# Fitting a minibinder to a Microlunatus HPt domain

How does a small protein grip a surface that is part oily and part charged? The site on this HPt domain-containing protein from Microlunatus sets nonpolar helical patches beside a run of arginines. A binder has to shelter the former from water while offering the latter partners worth giving up water for.

Target sequence: MSEKNDTNAGRPSADGQSRSGGDPTTDISSGTSSGTSPDAAEALHRVADIADRARERNIGRAGDLAAWASIGRAGRISAEQRGEAAEIAHQLAGSAGTFGYQAATDVAREVERLFGEADGAEAWTRLTECVRDLVRRLQEPPELTALE

Starting design, an 85-residue helical minibinder: MSKEEKLKRLLEILELLDAQEYSVPPEDKDKYYESWGIIAKMTRSIAQGGEFLIKKMEEVIKNAKEMKNDKLLELAEELLKEVKQ

A model of the two together, with the target as the first chain:
Amino acid sequence: MSEKNDTNAGRPSADGQSRSGGDPTTDISSGTSSGTSPDAAEALHRVADIADRARERNIGRAGDLAAWASIGRAGRISAEQRGEAAEIAHQLAGSAGTFGYQAATDVAREVERLFGEADGAEAWTRLTECVRDLVRRLQEPPELTALE
Amino acid sequence: MSKEEKLKRLLEILELLDAQEYSVPPEDKDKYYESWGIIAKMTRSIAQGGEFLIKKMEEVIKNAKEMKNDKLLELAEELLKEVKQ
């Protein structure tokens, strides 16, 4: 048994060290044994759990935005309520971008703008469409990017 | 500092930030989300073999000072100090 180090001496895949899961070539970068330490695997799971909780909060925010859009389309939204809706959209944009939902962030910024500035039936129709798009995007898998 | 120690400390910060979301004042939300994103991405990167990015942690520390988020500042400064040893 050669070196056992952070490459998981007693680990991967099965037989003495297969690769792929186990592994002469894993070498490296192969990745499936990147959970080579329990702490790294746990960290990835905990980050994913936190991202999922944030996603669920954002789905709730999108539902609130849909309700405000409906009220605004019916002509019954006050300026104060528009400000509150714009703030919800602002929060959603920040949170969504954090966890790999950049397209949802872009849509949420438009929703924020429309709640702050919309005038007329065309703007409210656009807002309603944006909120539906937002809900749909939040139900898709995230696209995680590297830290720059 | 070992990779495992860095991950443990980053996770502590990440859980702190997750717990704070509903209590962050509106004026601090942008800095809060920026910091949360940095910590989450750094944690994933390090777990996958990447390096601790000192300049990104310095951004979190700056944001923590501006937000007057004392616990975030404490944890982030302690971690950065130990990484730089």

Every structure and binding outcome here is computed, not measured. Substitutions are always in the binder, and each variant is built on and compared with the current lead, initially the starting design.

## 1. A47M

Q: Binder Ala47, in helix 2, nestles against target Ala40 and Leu44. What does methionine do here?

A: It is predicted to weaken binding sharply. No reliable complex emerges, perhaps because the helices sit too close for a long side chain.

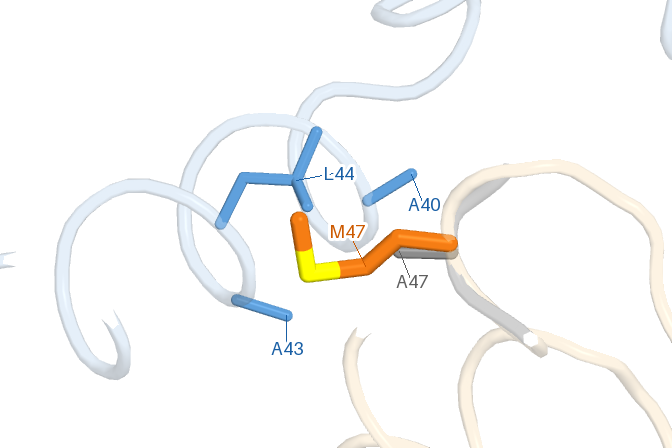
A47M overlaid on the earlier pose near target Ala40, Ala43 and Leu44, with the old side chain gray, the new one orange and target residues blue. Only one of the repeated predictions is pictured each time, with dashes for its possible hydrogen bonds; the text counts only contacts that most of the models share.

## 2. M42P

Q: Binder Met42 touches Leu147 on the target's tail. How does proline fare?

A: Predicted binding weakens greatly, and the binder's placement becomes uncertain. Proline lacks a backbone NH to hydrogen-bond with, so it probably disrupts helix 2.

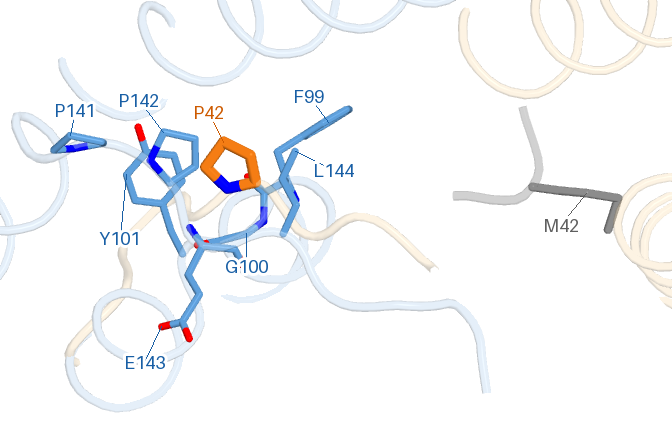
M42P overlaid on the earlier pose near target Phe99, Tyr101 and Leu144.

## 3. L7Y

Q: In helix 1, binder Leu7 covers target Ala40 and Ala43. What happens with tyrosine?

A: The swap is predicted to weaken binding severely, leaving no trustworthy pose. A rigid ring may fit poorly against these small residues.

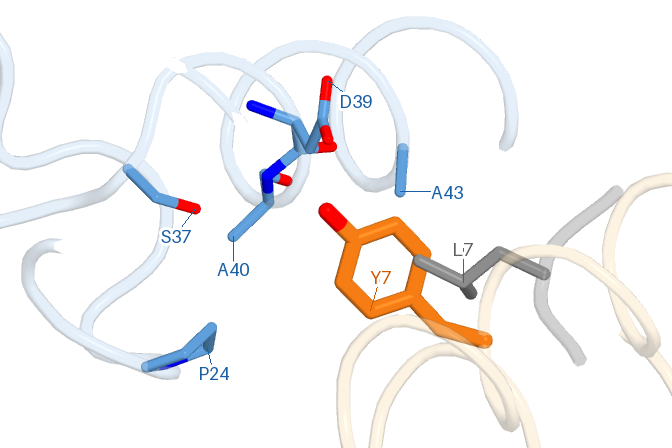
L7Y beside target Asp39, Ala40 and Ala43.

## 4. L11A+E21N

Q: Binder Leu11 rests on target Ala43 and Arg46, while binder Glu21 forms salt bridges with target Arg57 and Arg61. What do alanine and asparagine do in their places?

A: Together they are predicted to weaken binding greatly. The model cannot place the binder with confidence. Lost nonpolar surface, lost charge or both could be responsible.

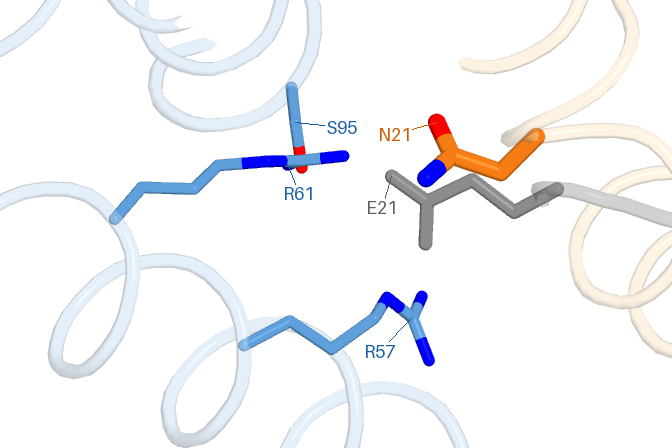
E21N beside target Arg57, Arg61 and Ser95.

## 5. Y33I+T43I

Q: Binder Tyr33 lies across target Gln91, Gly94 and Ser95, with a backbone hydrogen bond to target Thr98. Binder Thr43 meets target Val47. What if both become isoleucine?

A: Predicted binding weakens drastically, with no dependable pose. Glycine leaves room for a flat ring to lie close to a helix, which isoleucine may imitate poorly, but T43I could also be at fault.

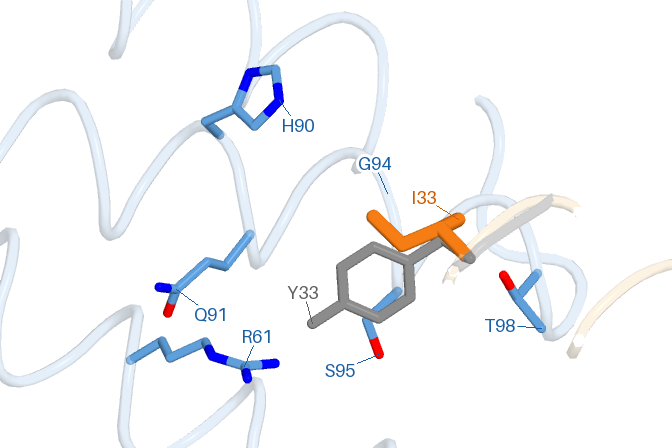
Y33I overlaid on the earlier pose near target Gln91, Gly94, Ser95 and Thr98.

## 6. D18K

Q: Binder Asp18 touches target Ile50 and pairs with target Arg53 and Arg57. What does reversing its charge do?

A: Lysine is predicted to weaken binding by a wide margin. No convincing complex forms, plausibly because attraction to the arginines turns into repulsion.

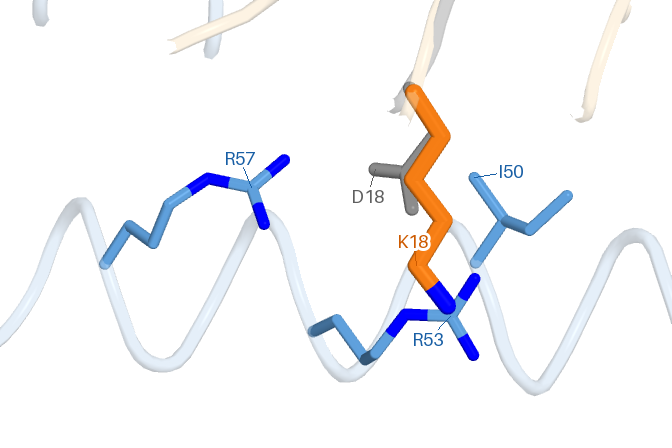
D18K overlaid on the earlier pose near target Ile50, Arg53 and Arg57.

## 7. A47V

Q: How does valine compare with binder Ala47 against target Ala40 and Leu44?

A: It too is predicted to weaken binding heavily, and the pose is unresolved. With both a long and a short, branched replacement faring badly, space here looks very tight.

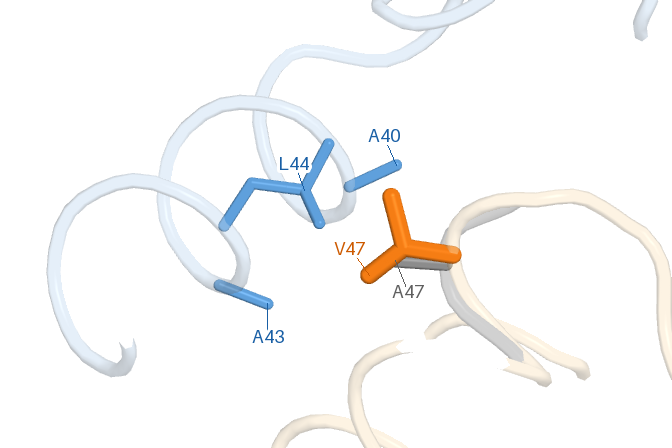
A47V overlaid on the earlier pose near target Ala40, Ala43 and Leu44.

## 8. D30Y

Q: Binder Asp30 hydrogen-bonds to target His90. What does tyrosine change?

A: Predicted binding holds about level, and the lead stays. The ring settles on target His90 and Gly94, while binder Tyr33 loses touch with target Gln91. The new packing may just repay what is lost.

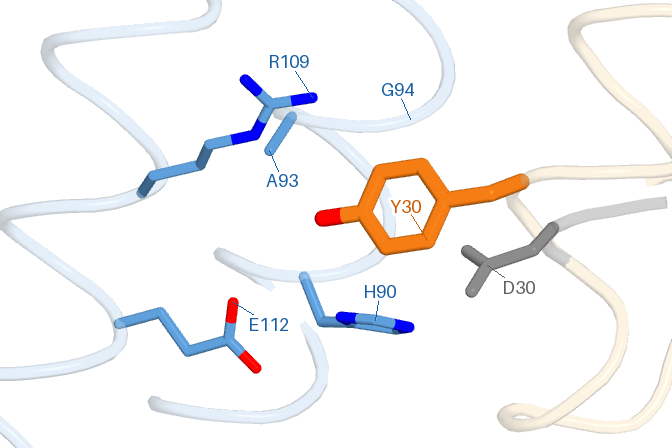
D30Y beside target His90 and Gly94.

## 9. Y22D

Q: At the end of helix 1, binder Tyr22 leans on target Arg57. How does aspartate do?

A: It is predicted to strengthen binding, and the variant becomes the current lead. Asp22 makes no lasting target contact, so direct interactions do not explain the gain. Extra negative charge near the arginines may help from a distance.

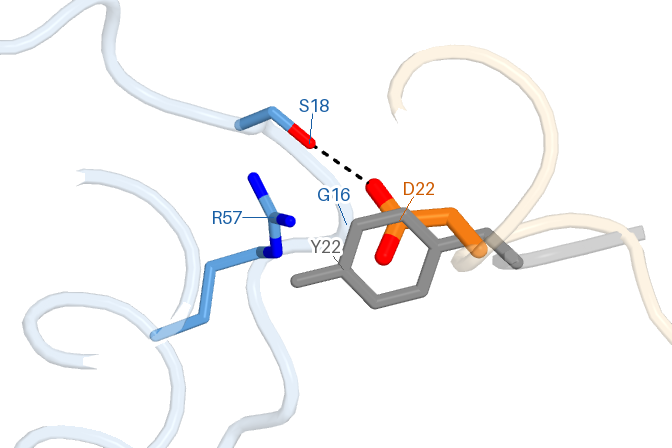
Y22D near target Arg57.

## 10. Y33T+I38F

Q: In this lead, binder Tyr33 meets target Gly94, Ser95 and Thr98, and binder Ile38 only grazes target Leu147. What follows from threonine and phenylalanine, respectively?

A: The pair is predicted to weaken binding greatly and yields no reliable pose. Both variants lacking Tyr33 fare badly, hinting that its ring matters, though each carries another substitution.

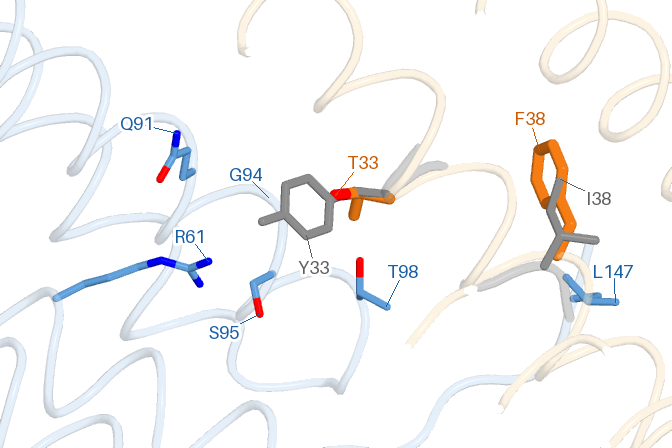
Y33T+I38F overlaid on the earlier pose near target Gly94, Ser95, Thr98 and Leu147.

## 11. R44Y

Q: Binder Arg44 lies along target Leu44, Val47 and Leu144. What happens when it becomes tyrosine?

A: This variant is predicted to weaken binding. Tyr44 keeps only target Leu44, and binder Lys41 loses a hydrogen bond to target Thr145. The large ring seems less able to meet the target's helix and tail together.

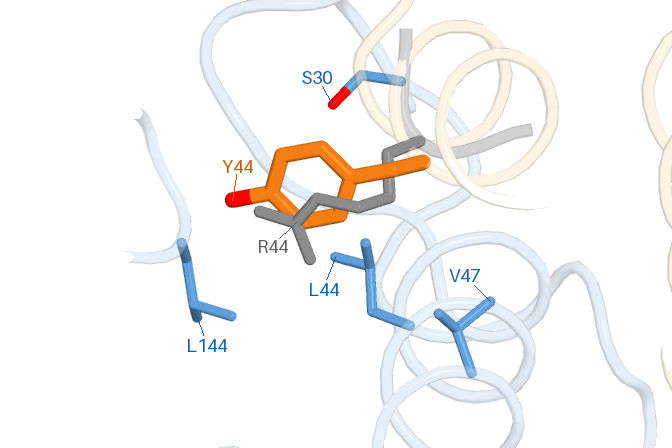
R44Y beside target Leu44, Val47 and Leu144.

## 12. W36M

Q: Binder Trp36 sits against target Ile50, Thr98 and Phe99. How does methionine compare?

A: Predicted binding strengthens, so W36M joins Y22D in the current lead. Met36 retains target Thr98 and Phe99 but gives up Ile50. Fewer contacts hardly explain a gain, though a flexible chain may fit with less strain.

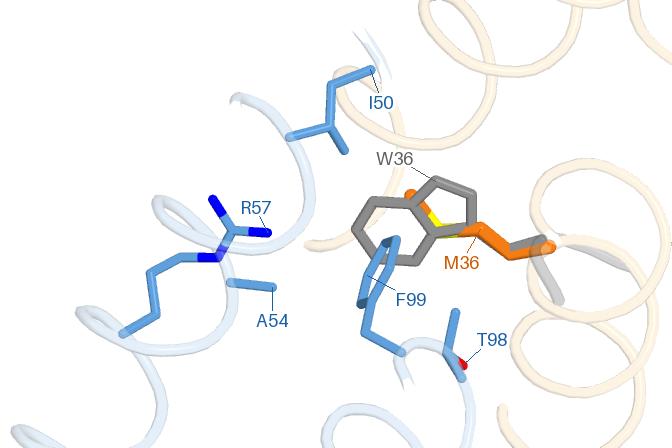
W36M beside target Ile50, Thr98 and Phe99.

## 13. K29F+L53D

Q: Binder Lys29 contacts target Gln91, and binder Leu53, in a loop, contacts target Leu147. What do phenylalanine at 29 and aspartate at 53 bring?

A: They are predicted to strengthen binding, and both enter the current lead. Phe29 covers target His90 and Gln91, while Asp53 has no stable target partner.

The pose shifts. Binder Pro26 reaches target Glu87, binder Tyr33 hydrogen-bonds to target Gln91, and target Leu147 trades binder Met42 and Lys56 for Arg44. Better packing around helix 2 is a plausible cause, but neither substitution can be credited alone.

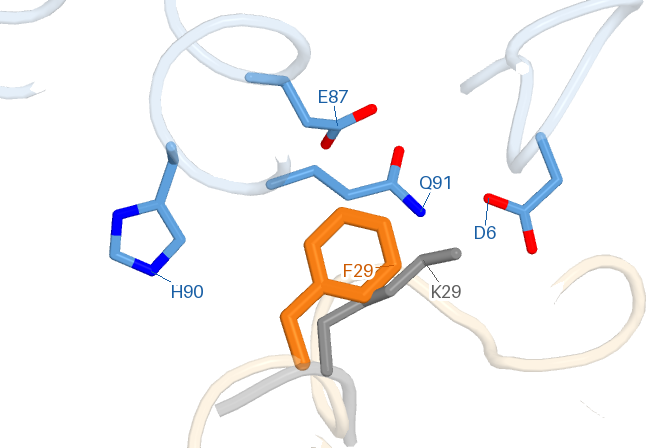
K29F beside target Glu87, His90 and Gln91, with the old binder overlaid on the new pose.

## 14. E21K

Q: Binder Glu21 still bridges target Arg57 and Arg61. What does lysine do there?

A: It is predicted to weaken binding sharply. Lys21 sits against the like-charged target Arg57, and repulsion probably drives the accompanying shift in pose. That arginine swaps binder Asp18 for Asp22 as a partner, and binder Tyr33 loses target Gln91.

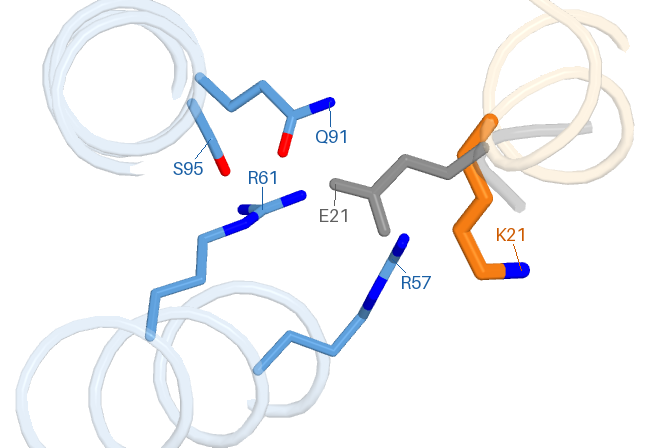
E21K beside target Arg57 and Arg61.

## 15. E21K+P26K

Q: Binder Glu21 pairs with target Arg57 and Arg61, and binder Pro26 touches target Glu87. What if both become lysine?

A: The combination is predicted to weaken binding, though less than E21K alone. Lys26 forms a salt bridge with target Glu87, which may partly offset those lost at position 21. Binder Tyr33 again leaves target Gln91, and binder Arg44 leaves target Leu147.

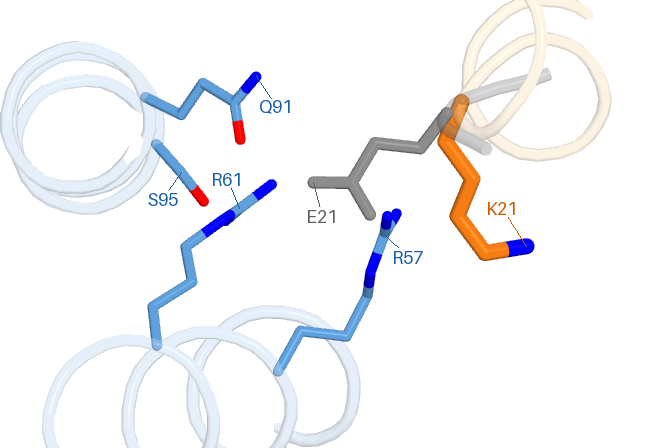
E21K, from E21K+P26K, beside target Arg57 and Arg61.

## 16. A40L

Q: Binder Ala40 touches target Phe99. How does leucine fare in this spot?

A: Predicted binding barely changes, so the lead stands. Leu40 adds target Val47 and Thr98, but binder Leu14 loses target Val47 and binder Arg44 loses target Leu147. The added bulk appears to redistribute packing without improving it.

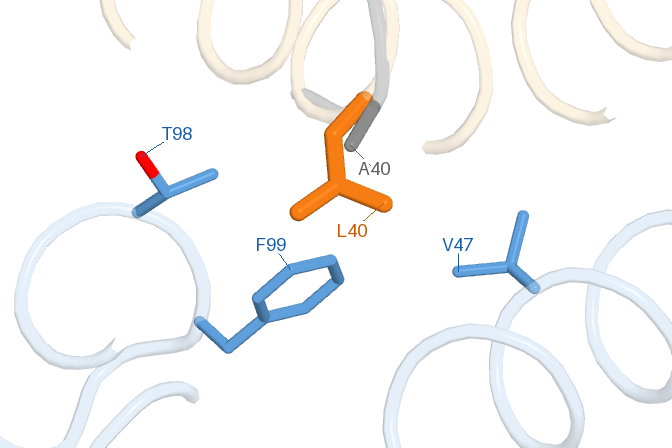
A40L beside target Val47, Thr98 and Phe99.

## 17. E15K+E21K

Q: Binder Glu15 touches target Ile50 and bridges target Arg46 and Arg53, while binder Glu21 bridges target Arg57 and Arg61. What do lysines at both positions do?

A: A large weakening of binding is predicted. The pose moves, with Lys15 near target Arg46 and Lys21 near target Arg53. Binder Asp18 loses target Ile50 and Arg57, and binder Leu14 loses target Val47. Repulsion is the likely cause, but E21K is so costly alone that the share of E15K is unclear.

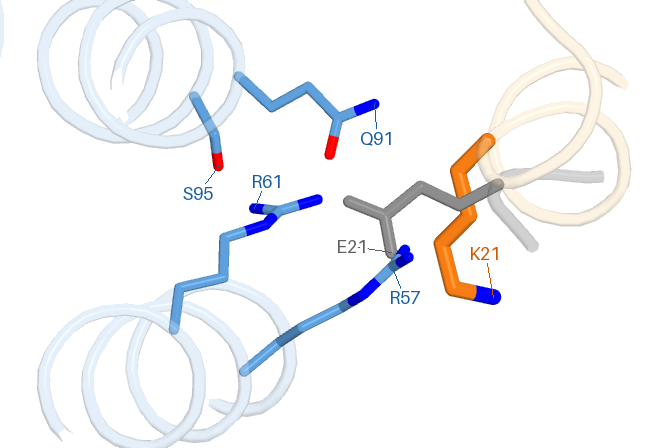
E21K, from E15K+E21K, beside target Arg57 and Arg61.

## 18. R44H

Q: Binder Arg44 now rests on target Leu44 and Leu147. What does histidine make of this site?

A: It leaves predicted binding essentially unchanged and is not kept. His44 holds both leucines and adds target Leu144. Unlike tyrosine in an earlier lead, it stays on the tail, suggesting that fit matters more here than charge.

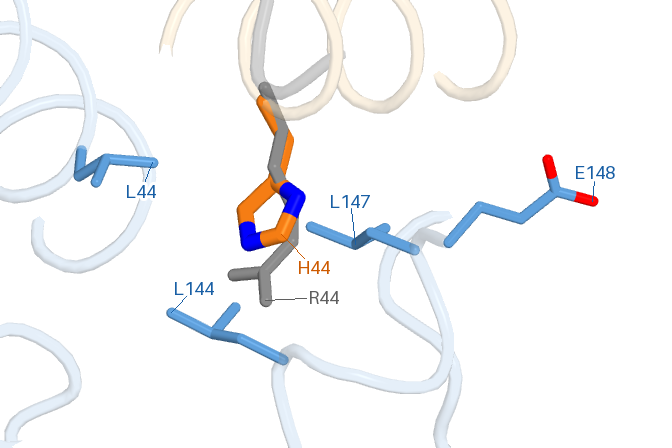
R44H beside target Leu44, Leu144 and Leu147.

## 19. L7R+G37K

Q: Binder Leu7 covers target Ala40 and Ala43, and binder Gly37 just brushes target Thr98. What happens with arginine at 7 and lysine at 37?

A: Predicted binding stays about the same, and so does the lead. Arg7 lies against target Asp39 and Ala40, and Lys37 against target Thr98. Arginine's flexible chain may adapt where tyrosine's ring did not, although opposing effects could be cancelling.

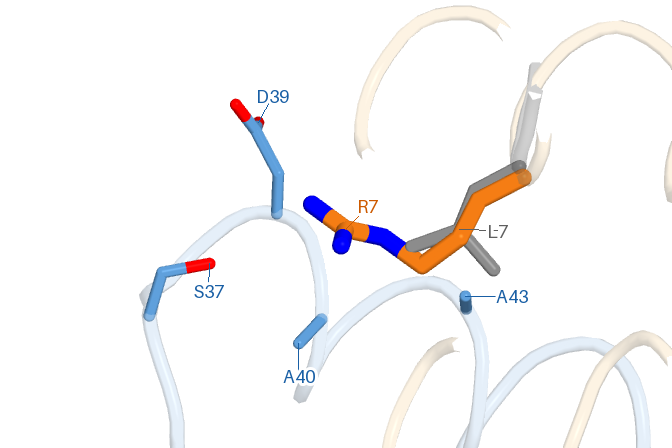
L7R beside target Asp39, Ala40 and Ala43.

## What this target wants

The best design is variant 13, which carries Y22D+K29F+W36M+L53D. It has a confidently modelled interface and is predicted to bind far more strongly than the starting design.

Final sequence: MSKEEKLKRLLEILELLDAQEDSVPPEDFDKYYESMGIIAKMTRSIAQGGEFDIKKMEEVIKNAKEMKNDKLLELAEELLKEVKQ

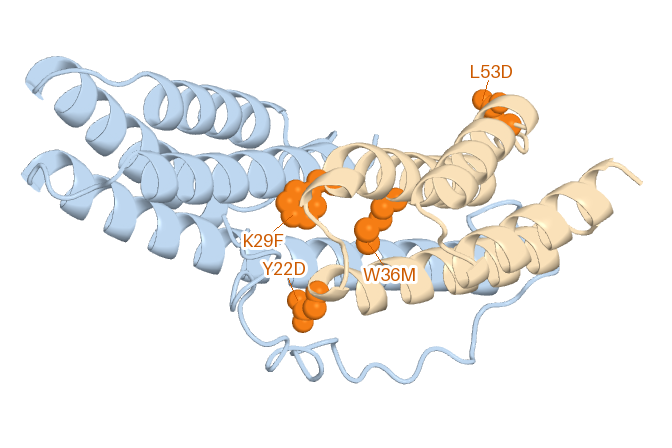
The final complex, with the target pale blue, the binder pale orange and side chains that differ from the start as orange spheres.

On helix 1, the predictions favor acids facing target Arg46, Arg53, Arg57 and Arg61. The evidence is clearest for binder Asp18 and Glu21, while Glu15 fits the pattern and Asp22 helps without a steady contact. Binder Leu7, Leu11 and Leu14 supply nonpolar cover from target Ala40 to Ile50.

On helix 2, they favor tiny Ala47 against target Ala40 and Leu44, and methionine over tryptophan at binder position 36, near target Thr98. The binder rings Phe29 and Tyr33 cover the target from His90 to Ser95, though neither is tested in isolation. There is latitude for tyrosine at binder position 30, leucine at 40 and histidine at 44, none with a clear gain.

The predictions argue against lysine facing the target's arginines, larger side chains at binder position 47, tyrosine at 7 or 44, and proline in the middle of helix 2. Overall, they favor matched charge and a close fit over simply adding contacts.